# Fitting a minibinder to a copper-binding helical bundle

A binder that lies across exposed helices must cover their hydrophobic side chains without leaving neighboring charges poorly paired. The site on this target, a four-helix bundle copper-binding protein from Bacillaceae, posed that problem, with leucine, isoleucine and phenylalanine scattered among acidic and basic residues.

Target sequence: MAIERDKNIIELCISCKDMCADWLEEHNIKSPLQASNDCEKLMLECYDICSYTITALQRETPFAKEICQLCELICESCGNECTSSDSTQTQKCADLCYEVAESCRIRLF

Starting 76-residue binder: NITYEDVYYAGKELIDALRRGASEEELERLADRLIYAIYQAVKNSDDPSELRRRGRGLREELAEVMARYLARRAAQ

Backbone model:
């Protein structure tokens, strides 16, 4: 039941994780030490939290509410730091992070 | 754009249910429907920025209504 309930959040997190991974590769960021600004640091955080949330929800974690709350916070922060008009790729990533954050927030119960 | 319309109607339904004090079971079901619609819209679009721009009004209303609901629940 939990996996069926959360399948759409899982799919959104997969999409977001993959887009973050592509962004990080394009910017040559492979580790936390290579991230030099807040957008880069939060993109890495967003990649990590989406990856964790996927596996946690697939395993029907008893902490789904808390994990989604953290995922919401990190993804919204990533969107806020990376929203910009100077790169279409970066703006698309930021907007997908916002959609993940909103879906996690909507998961009230 | 068919995918935006699905998000809009699902969002309005959740907003209305929050305002009228629907049961948690109904709110959970409507929230899950909205998350489904969001996923479908994202999957069917090459541009998440367009979806966010078109849905700004709905998202602002939903954020306000949800914040009030959560504040009431936390005060109890």
């Amino acid at each position: 039941m939990a996996i069926e309930r959360d399948k759409n959040i899982i799919e959104l997190c997969i999409s977001c994780k993959d887009m973050c991974a592509d962004w990080l590769e394009e910017h040559n960021i492979k580790s936390p030490l290579q991230a030099s600004n807040d957008c880069e640091k939060l993109m890495l955080e967003c990649y990590d939290i989406c990856s964790y949330t996927i596996t946690a929800l697939q395993r029907e974690t008893p902490f789904a509410k808390e994990i989604c709350q953290l995922c919401e916070l990190i993804c919204e922060s990533c969107g806020n730091e990376c929203t910009s008009s100077d790169s279409t790729q970066t703006q698309k990533c930021a907007d997908l992070c916002y959609e993940v954050a909103e879906s996690c927030r909507i998961r009230l119960f | 754009n068919i995918t935006y319309e699905d998000v809009y109607y699902a969002g309005k339904e959740l907003i209305d249910a929050l305002r009228r004090g629907a049961s948690e079971e109904e709110l959970e079901r409507l929230a899950d429907r909205l998350i489904y619609a969001i996923y479908q819209a994202v999957k069917n679009s090459d541009d998440p920025s367009e979806l966010r721009r078109r849905g700004r009004g709905l998202r602002e209303e939903l954020a306000e209504v949800m914040a009030r609901y959560l504040a009431r629940r936390a005060a109890q």

All structures and outcomes were computed, with each verdict resting on a prediction and none on an experiment. At each step, a script made replacements in the best design so far, called the reference.

## Binder helix 3 and the target's Asp95

Step 1 introduced Glu24Asp + Asp46Asn + Arg52Leu + Arg73Met, and predicted engagement with the target faded sharply. In helix 3, Arg52 had packed against the target's Asp95 and Tyr98 and formed a salt bridge with Asp95, which leucine cannot do. Glu24 and Arg73 had touched target Phe109, while the loop residue Asp46 only grazed target Lys92. No reliable pose emerged to separate these effects.

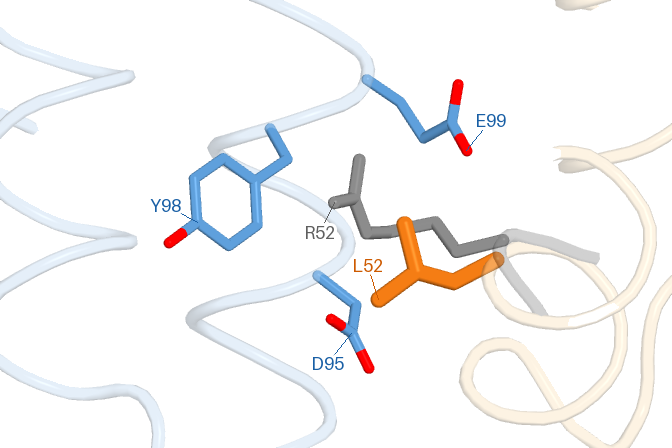
Arg52Leu overlaid on the reference pose near Asp95, Tyr98 and Glu99, with the old side chain gray, the new one orange and target residues blue. Throughout, dashed lines are the polar contacts of just the one model drawn; the text follows the consensus of the predictions, so the two can differ.

In step 2, Leu27Phe + Glu28Leu + Arg52Lys + Arg59Tyr greatly reduced predicted affinity. The set removed the charges behind two salt bridges, from Glu28 in helix 2 to target Arg5 and from Arg59 in helix 3 to target Glu102. That may have mattered, but the variant could not be placed with confidence.

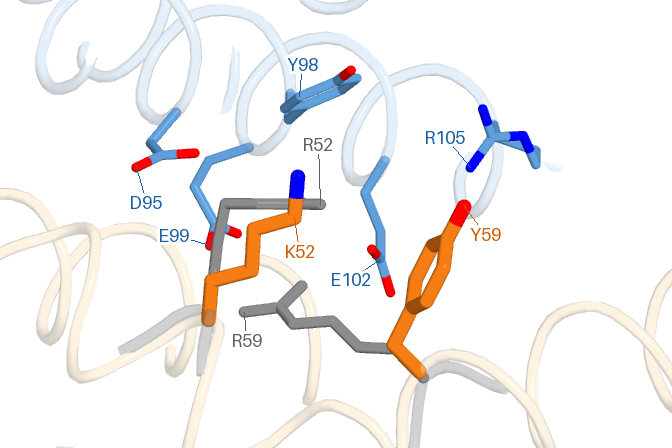
Arg59Tyr and Arg52Lys overlaid on the reference pose near target Asp95, Tyr98 and Glu102.

Arg52Tyr, alone in step 3, likely made the binder looser than the reference. Tyrosine still packed against target Asp95 and Tyr98, but the salt bridge disappeared. This suggested that packing could not replace a positive charge beside the target's carboxylate.

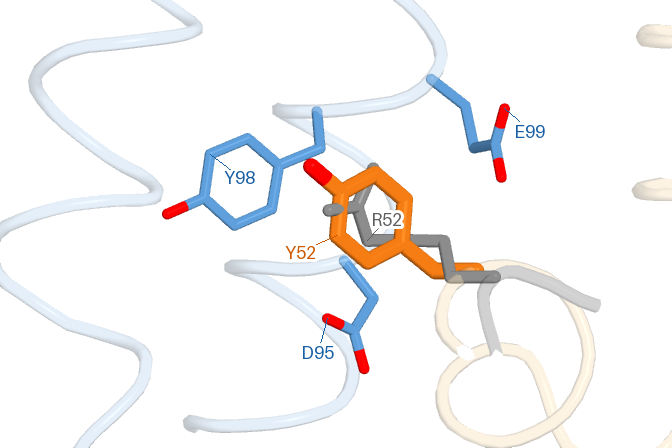
Arg52Tyr beside target Asp95, Tyr98 and Glu99.

The predicted affinity of step 4, Glu24Ala + Asp47Met + Ser49Asp + Arg52Lys, trailed far behind the reference. Ser49, early in helix 3, had hydrogen-bonded to target Asp95, and an aspartate there could repel that partner. With four changes and no dependable pose, this remained conjecture.

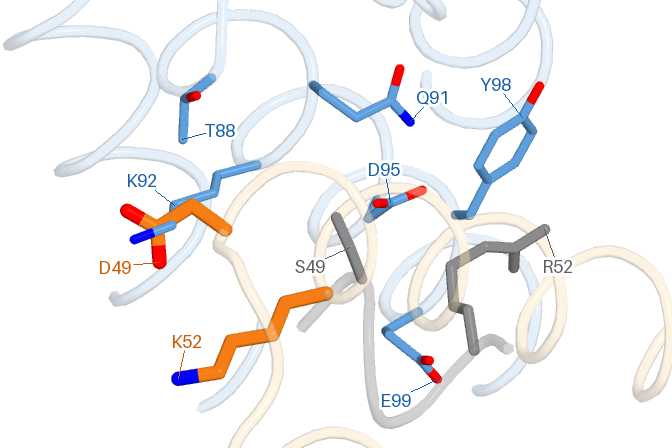
Arg52Lys and Ser49Asp overlaid on the reference pose near target Lys92, Asp95 and Tyr98.

The computed verdict on step 5, Leu34Gly + Ile38Ala + Arg52Gly + Arg73Gln, was greatly reduced binding. In helix 2, Leu34 had rested on target Ile106 and Ile38 on target Glu99. The replacements stripped away packing surface and put flexible glycines into two helices, and the model found no convincing complex.

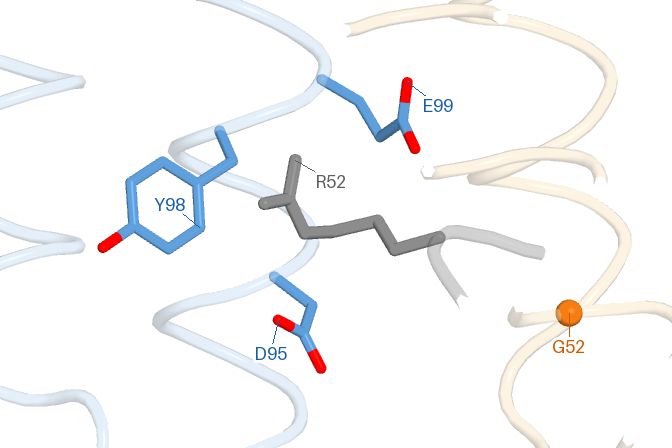
Arg52Gly overlaid on the reference pose near target Asp95, Tyr98 and Glu99.

With Glu24Ile + Arg52Lys in step 6, modelled engagement fell steeply, and the pose was again uncertain. Lysine keeps the charge of arginine but lacks its broad, hydrogen-bonding guanidinium group. Either that difference or the change at Glu24, in helix 2 beside target Phe109, could have been responsible.

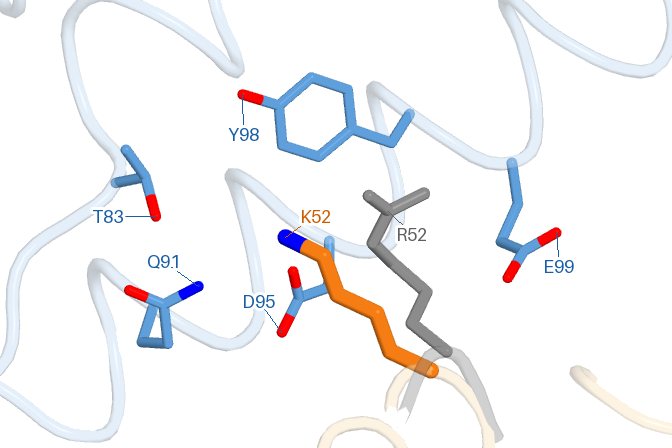
Arg52Lys overlaid on the reference pose near target Asp95, Tyr98 and Glu99.

## The C-terminal end of the target

In step 7, Met66Leu was about neutral for predicted affinity, and the starting design remained the reference. This helix 3 methionine had touched target Arg105, Ile106 and Leu108. Leucine kept the first and last, so its contact with Ile106 appeared dispensable.

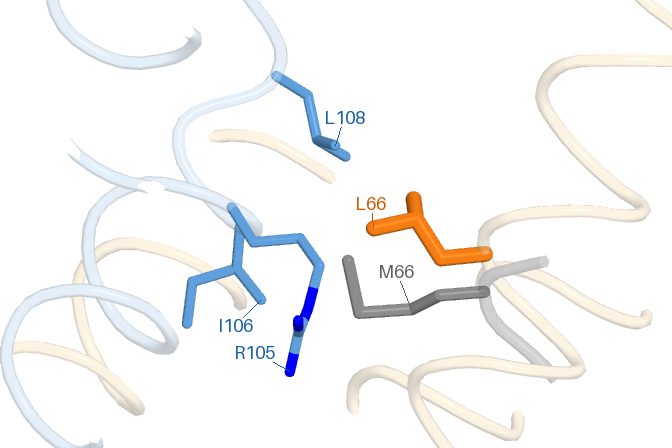
Met66Leu beside target Arg105, Ile106 and Leu108.

Ala31Lys, in step 8, likely made the binder tighter, and the variant became the reference. In helix 2, alanine had reached only target Ile106. Lysine packed along target Ile106, Arg107 and Phe109 and hydrogen-bonded to the backbone of the last two. Its hydrocarbon stem and amino tip plausibly suited a spot where nonpolar surface adjoins exposed backbone oxygens. Phe109 also changed partners, leaving the binder's Glu24 and Leu27 and gaining Leu18, Met66 and Leu70.

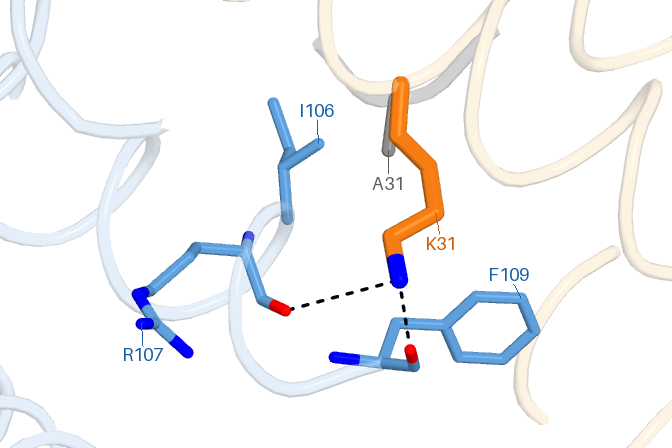
Ala31Lys beside target Ile106, Arg107 and Phe109.

## Binder helix 2 and its neighbors

Step 9, Tyr39Leu + Arg52Ala + Leu62Gln + Met66Lys, gave a predicted affinity far below the reference and no trustworthy pose. Tyr39 in helix 2 had covered target Asn8, Glu11 and Leu12. The set also truncated Arg52 and put a charge where Met66 had met target Ile106 and Phe109, offering several possible causes.

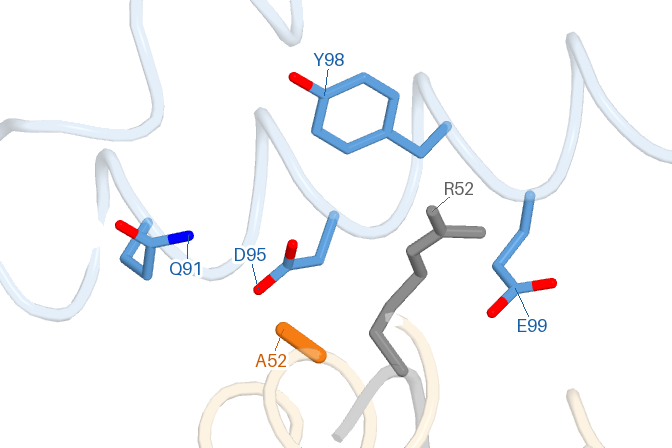
Arg52Ala overlaid on the reference pose near target Asp95, Tyr98 and Glu99.

For step 10, Leu18Tyr + Tyr39Phe + Asp46Gln + Asp47Gln, the prediction was much weaker binding, with no settled pose. The two loop aspartates had scarcely met the target, and Tyr39 lost only a hydroxyl. A larger ring at helix 1 position 18 might have crowded target Phe109, but the contacts did not establish a cause.

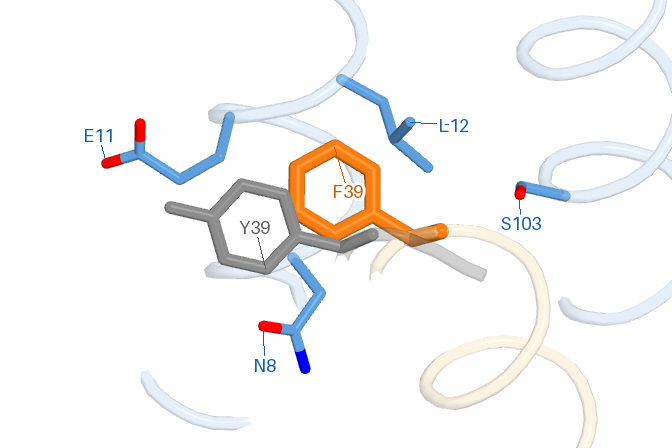
Tyr39Phe overlaid on the reference pose near target Asn8, Glu11 and Leu12.

In step 11, Lys31Gly + Arg52Lys + Arg59Ser + Leu70Ala, expected engagement dropped heavily and the placement became unreliable. Gone were the side chains that had bonded to the target's backbone (Lys31), paired with its Glu99 (Arg59) and packed on its Phe109 (Leu70). Their separate costs were unknown.

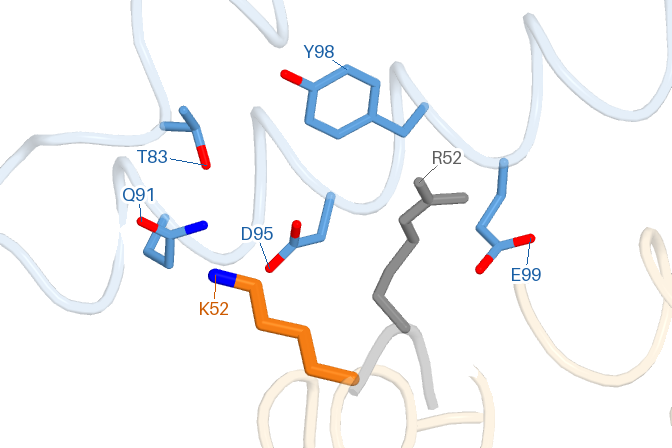
Arg52Lys overlaid on the reference pose near target Gln91, Asp95 and Tyr98.

Ile35Val + Ser49Arg, in step 12, reduced predicted affinity. Ile35 in helix 2 had packed against target Ile9, Ile106 and Arg107, whereas the shorter valine reached Asn8 and Ile106. Arg49 added a hydrogen bond to target Gln91 and stayed in contact with Asp95. Poorer hydrophobic filling at position 35 was a plausible, though unisolated, explanation.

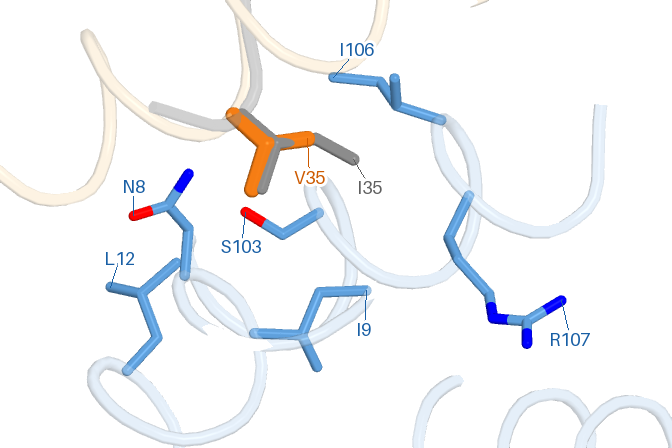
Ile35Val among target Asn8, Ile9, Ile106 and Arg107.

Step 13, Lys31Arg + Ser49Thr, likely made the binder far looser. Arg31 kept the packing of lysine but lost the hydrogen bond to the backbone of target Arg107 and lay near the like-charged target Arg5. The salt bridge from binder Glu28 to Arg5 also vanished. Since Thr49 still bonded to target Asp95, suspicion fell on position 31, without proof.

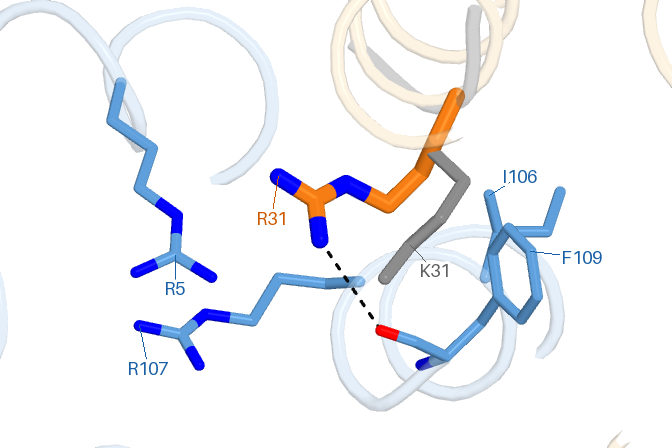
Lys31Arg near target Arg5, Ile106, Arg107 and Phe109.

The modelled affinity of Ile38Phe + Leu70Ala, in step 14, trailed the reference. Ile38 had only brushed the target, while phenylalanine packed against its Glu102 and Ile106. However, Ala70 in helix 3 hardly reached target Phe109, and Tyr39 lost target Asn8. The added contacts apparently did not offset the losses.

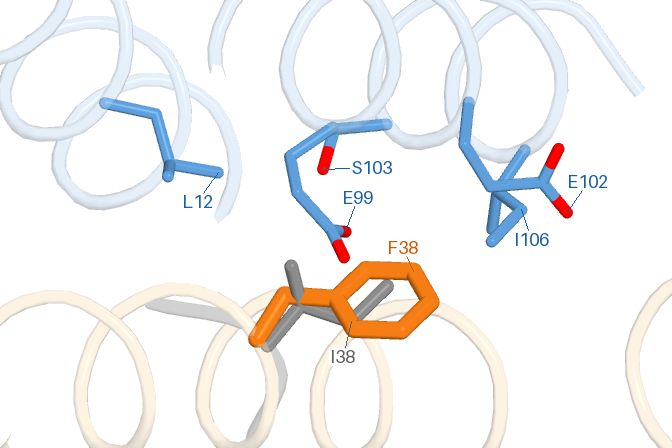
Ile38Phe near target Leu12, Glu102 and Ile106.

The computed verdict on step 15, Tyr39Val + Pro48Leu, was a large loss of binding, with no credible pose. Valine shrank the side chain facing target Leu12. Pro48 had touched target Asp95 at the start of helix 3, where proline often helps set the backbone, so the cause could have been either packing or local shape.

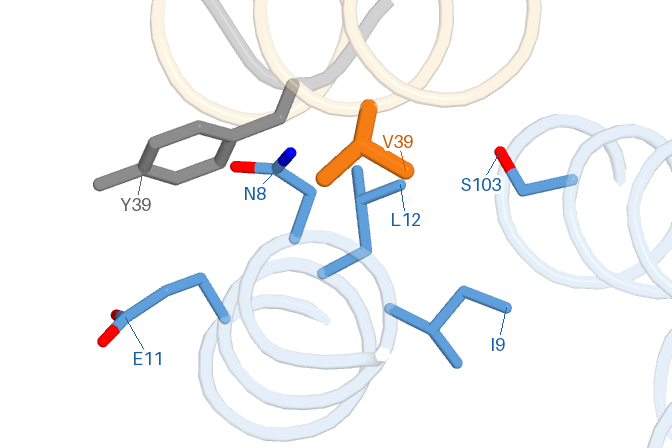
Tyr39Val overlaid on the reference pose near target Asn8, Glu11 and Leu12.

With Lys31Gln + Ile35Ser in step 16, predicted engagement declined severely, and the complex was poorly defined. Glutamine removed the charged tip that had met the target's backbone, and serine offered little to cover target Ile9 and Ile106. Both could have weakened the grip of helix 2.

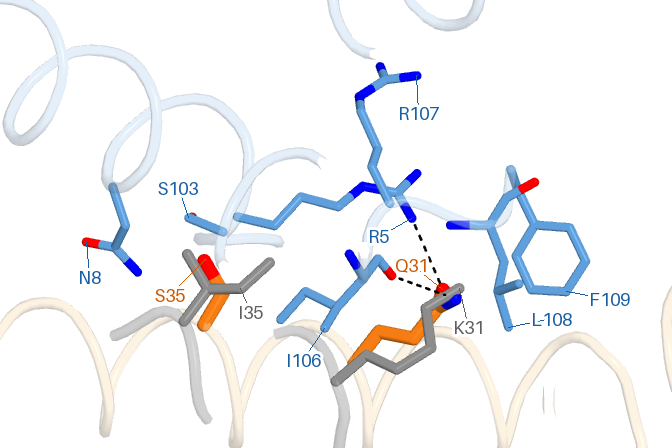
Lys31Gln and Ile35Ser near target Arg5, Ile106, Arg107 and Phe109.

## Around the target's Glu99, Glu102 and Arg105

In step 17, Arg56Lys + Ala63Tyr enhanced predicted affinity and gave a new reference. Neither helix 3 position had made steady contact, and Lys56 still made none. Tyr63 reached target Arg105, whose long, flat-tipped side chain suits an aromatic neighbor, and binder Arg52 gained a salt bridge to target Glu102. Tyrosine was the likelier contributor, although it was not tested alone.

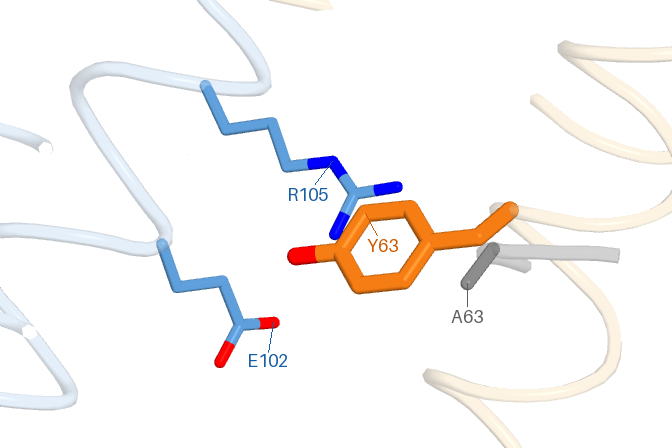
Ala63Tyr beside target Glu102 and Arg105.

Step 18, Tyr4Val + Tyr39Val + Ser49His + Gly55Arg, likely tightened binding, and all four replacements were carried forward. In helix 3, Arg55 formed salt bridges with target Glu99 and Glu102, where glycine had offered no contact. His49 kept the hydrogen bonds to target Asp95 and added packing, while binder Lys43 gained a salt bridge to target Glu11. Position 4 stayed clear of the target. The added charge pairs may have driven the gain. Val39 retained all three partners of tyrosine, which pointed back to Pro48Leu as the likelier liability in step 15.

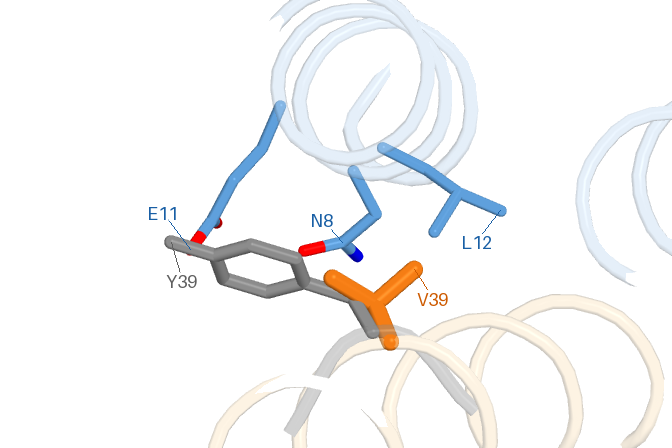
Tyr39Val against target Asn8, Glu11 and Leu12.

The predicted affinity of step 19, Leu18Ser + Arg59Lys, fell far short of the reference. Leu18 had packed on target Phe109 and Arg59 on target Glu102, and neither new residue held a steady contact. The pose shifted, and Glu28 lost its salt bridge to target Arg5. Losing contacts at two separate spots may have let the binder slide.

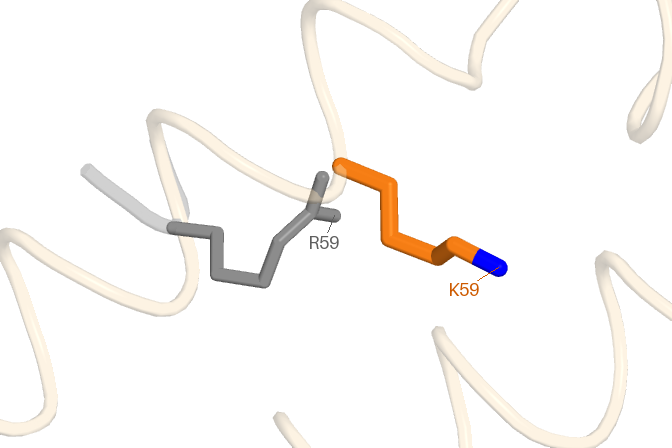
Arg59Lys with the old binder overlaid on the new pose, where no target residue lay close enough to be drawn.

## What the target asks of a binder

The best design came from step 18 and carried Tyr4Val + Ala31Lys + Tyr39Val + Ser49His + Gly55Arg + Arg56Lys + Ala63Tyr. Its interface was modelled with confidence, and its predicted binding far exceeded that of the start.

Final sequence: NITVEDVYYAGKELIDALRRGASEEELERLKDRLIYAIVQAVKNSDDPHELRRRRKGLREELYEVMARYLARRAAQ

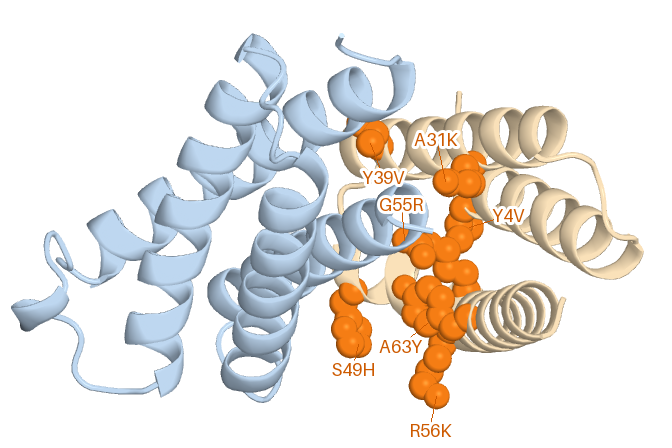
The final complex, with the target pale blue, the binder pale orange and the side chains that differ from the start as orange spheres.

The predictions favored hydrophobic cover for the target's Ile9, Ile106 and Phe109, supplied by the binder's Leu34, Ile35, Leu18, Met66, Tyr69 and Leu70. Lysine at binder position 31, combining packing with a bond to the target's terminal backbone, was the only gain traced to a single replacement. Valine sufficed at position 39, opposite target Leu12, and the favored designs set Tyr63 against target Arg105.

Around this core, the predictions favored complementary charge: binder arginines 52, 55 and 59 facing target Glu99 and Glu102, Glu28 and Asp32 facing target Arg5, and Lys43 facing target Glu11. Serine or histidine at position 49 supplied hydrogen bonds to target Asp95.

Every variant that replaced Arg52 was predicted to bind more weakly, even with lysine there, although only tyrosine was tried alone. The evidence from combined replacements also argued, less directly, against changing Lys31 or Pro48, shrinking Ile35, or thinning the hydrophobic side chains around the target's Phe109.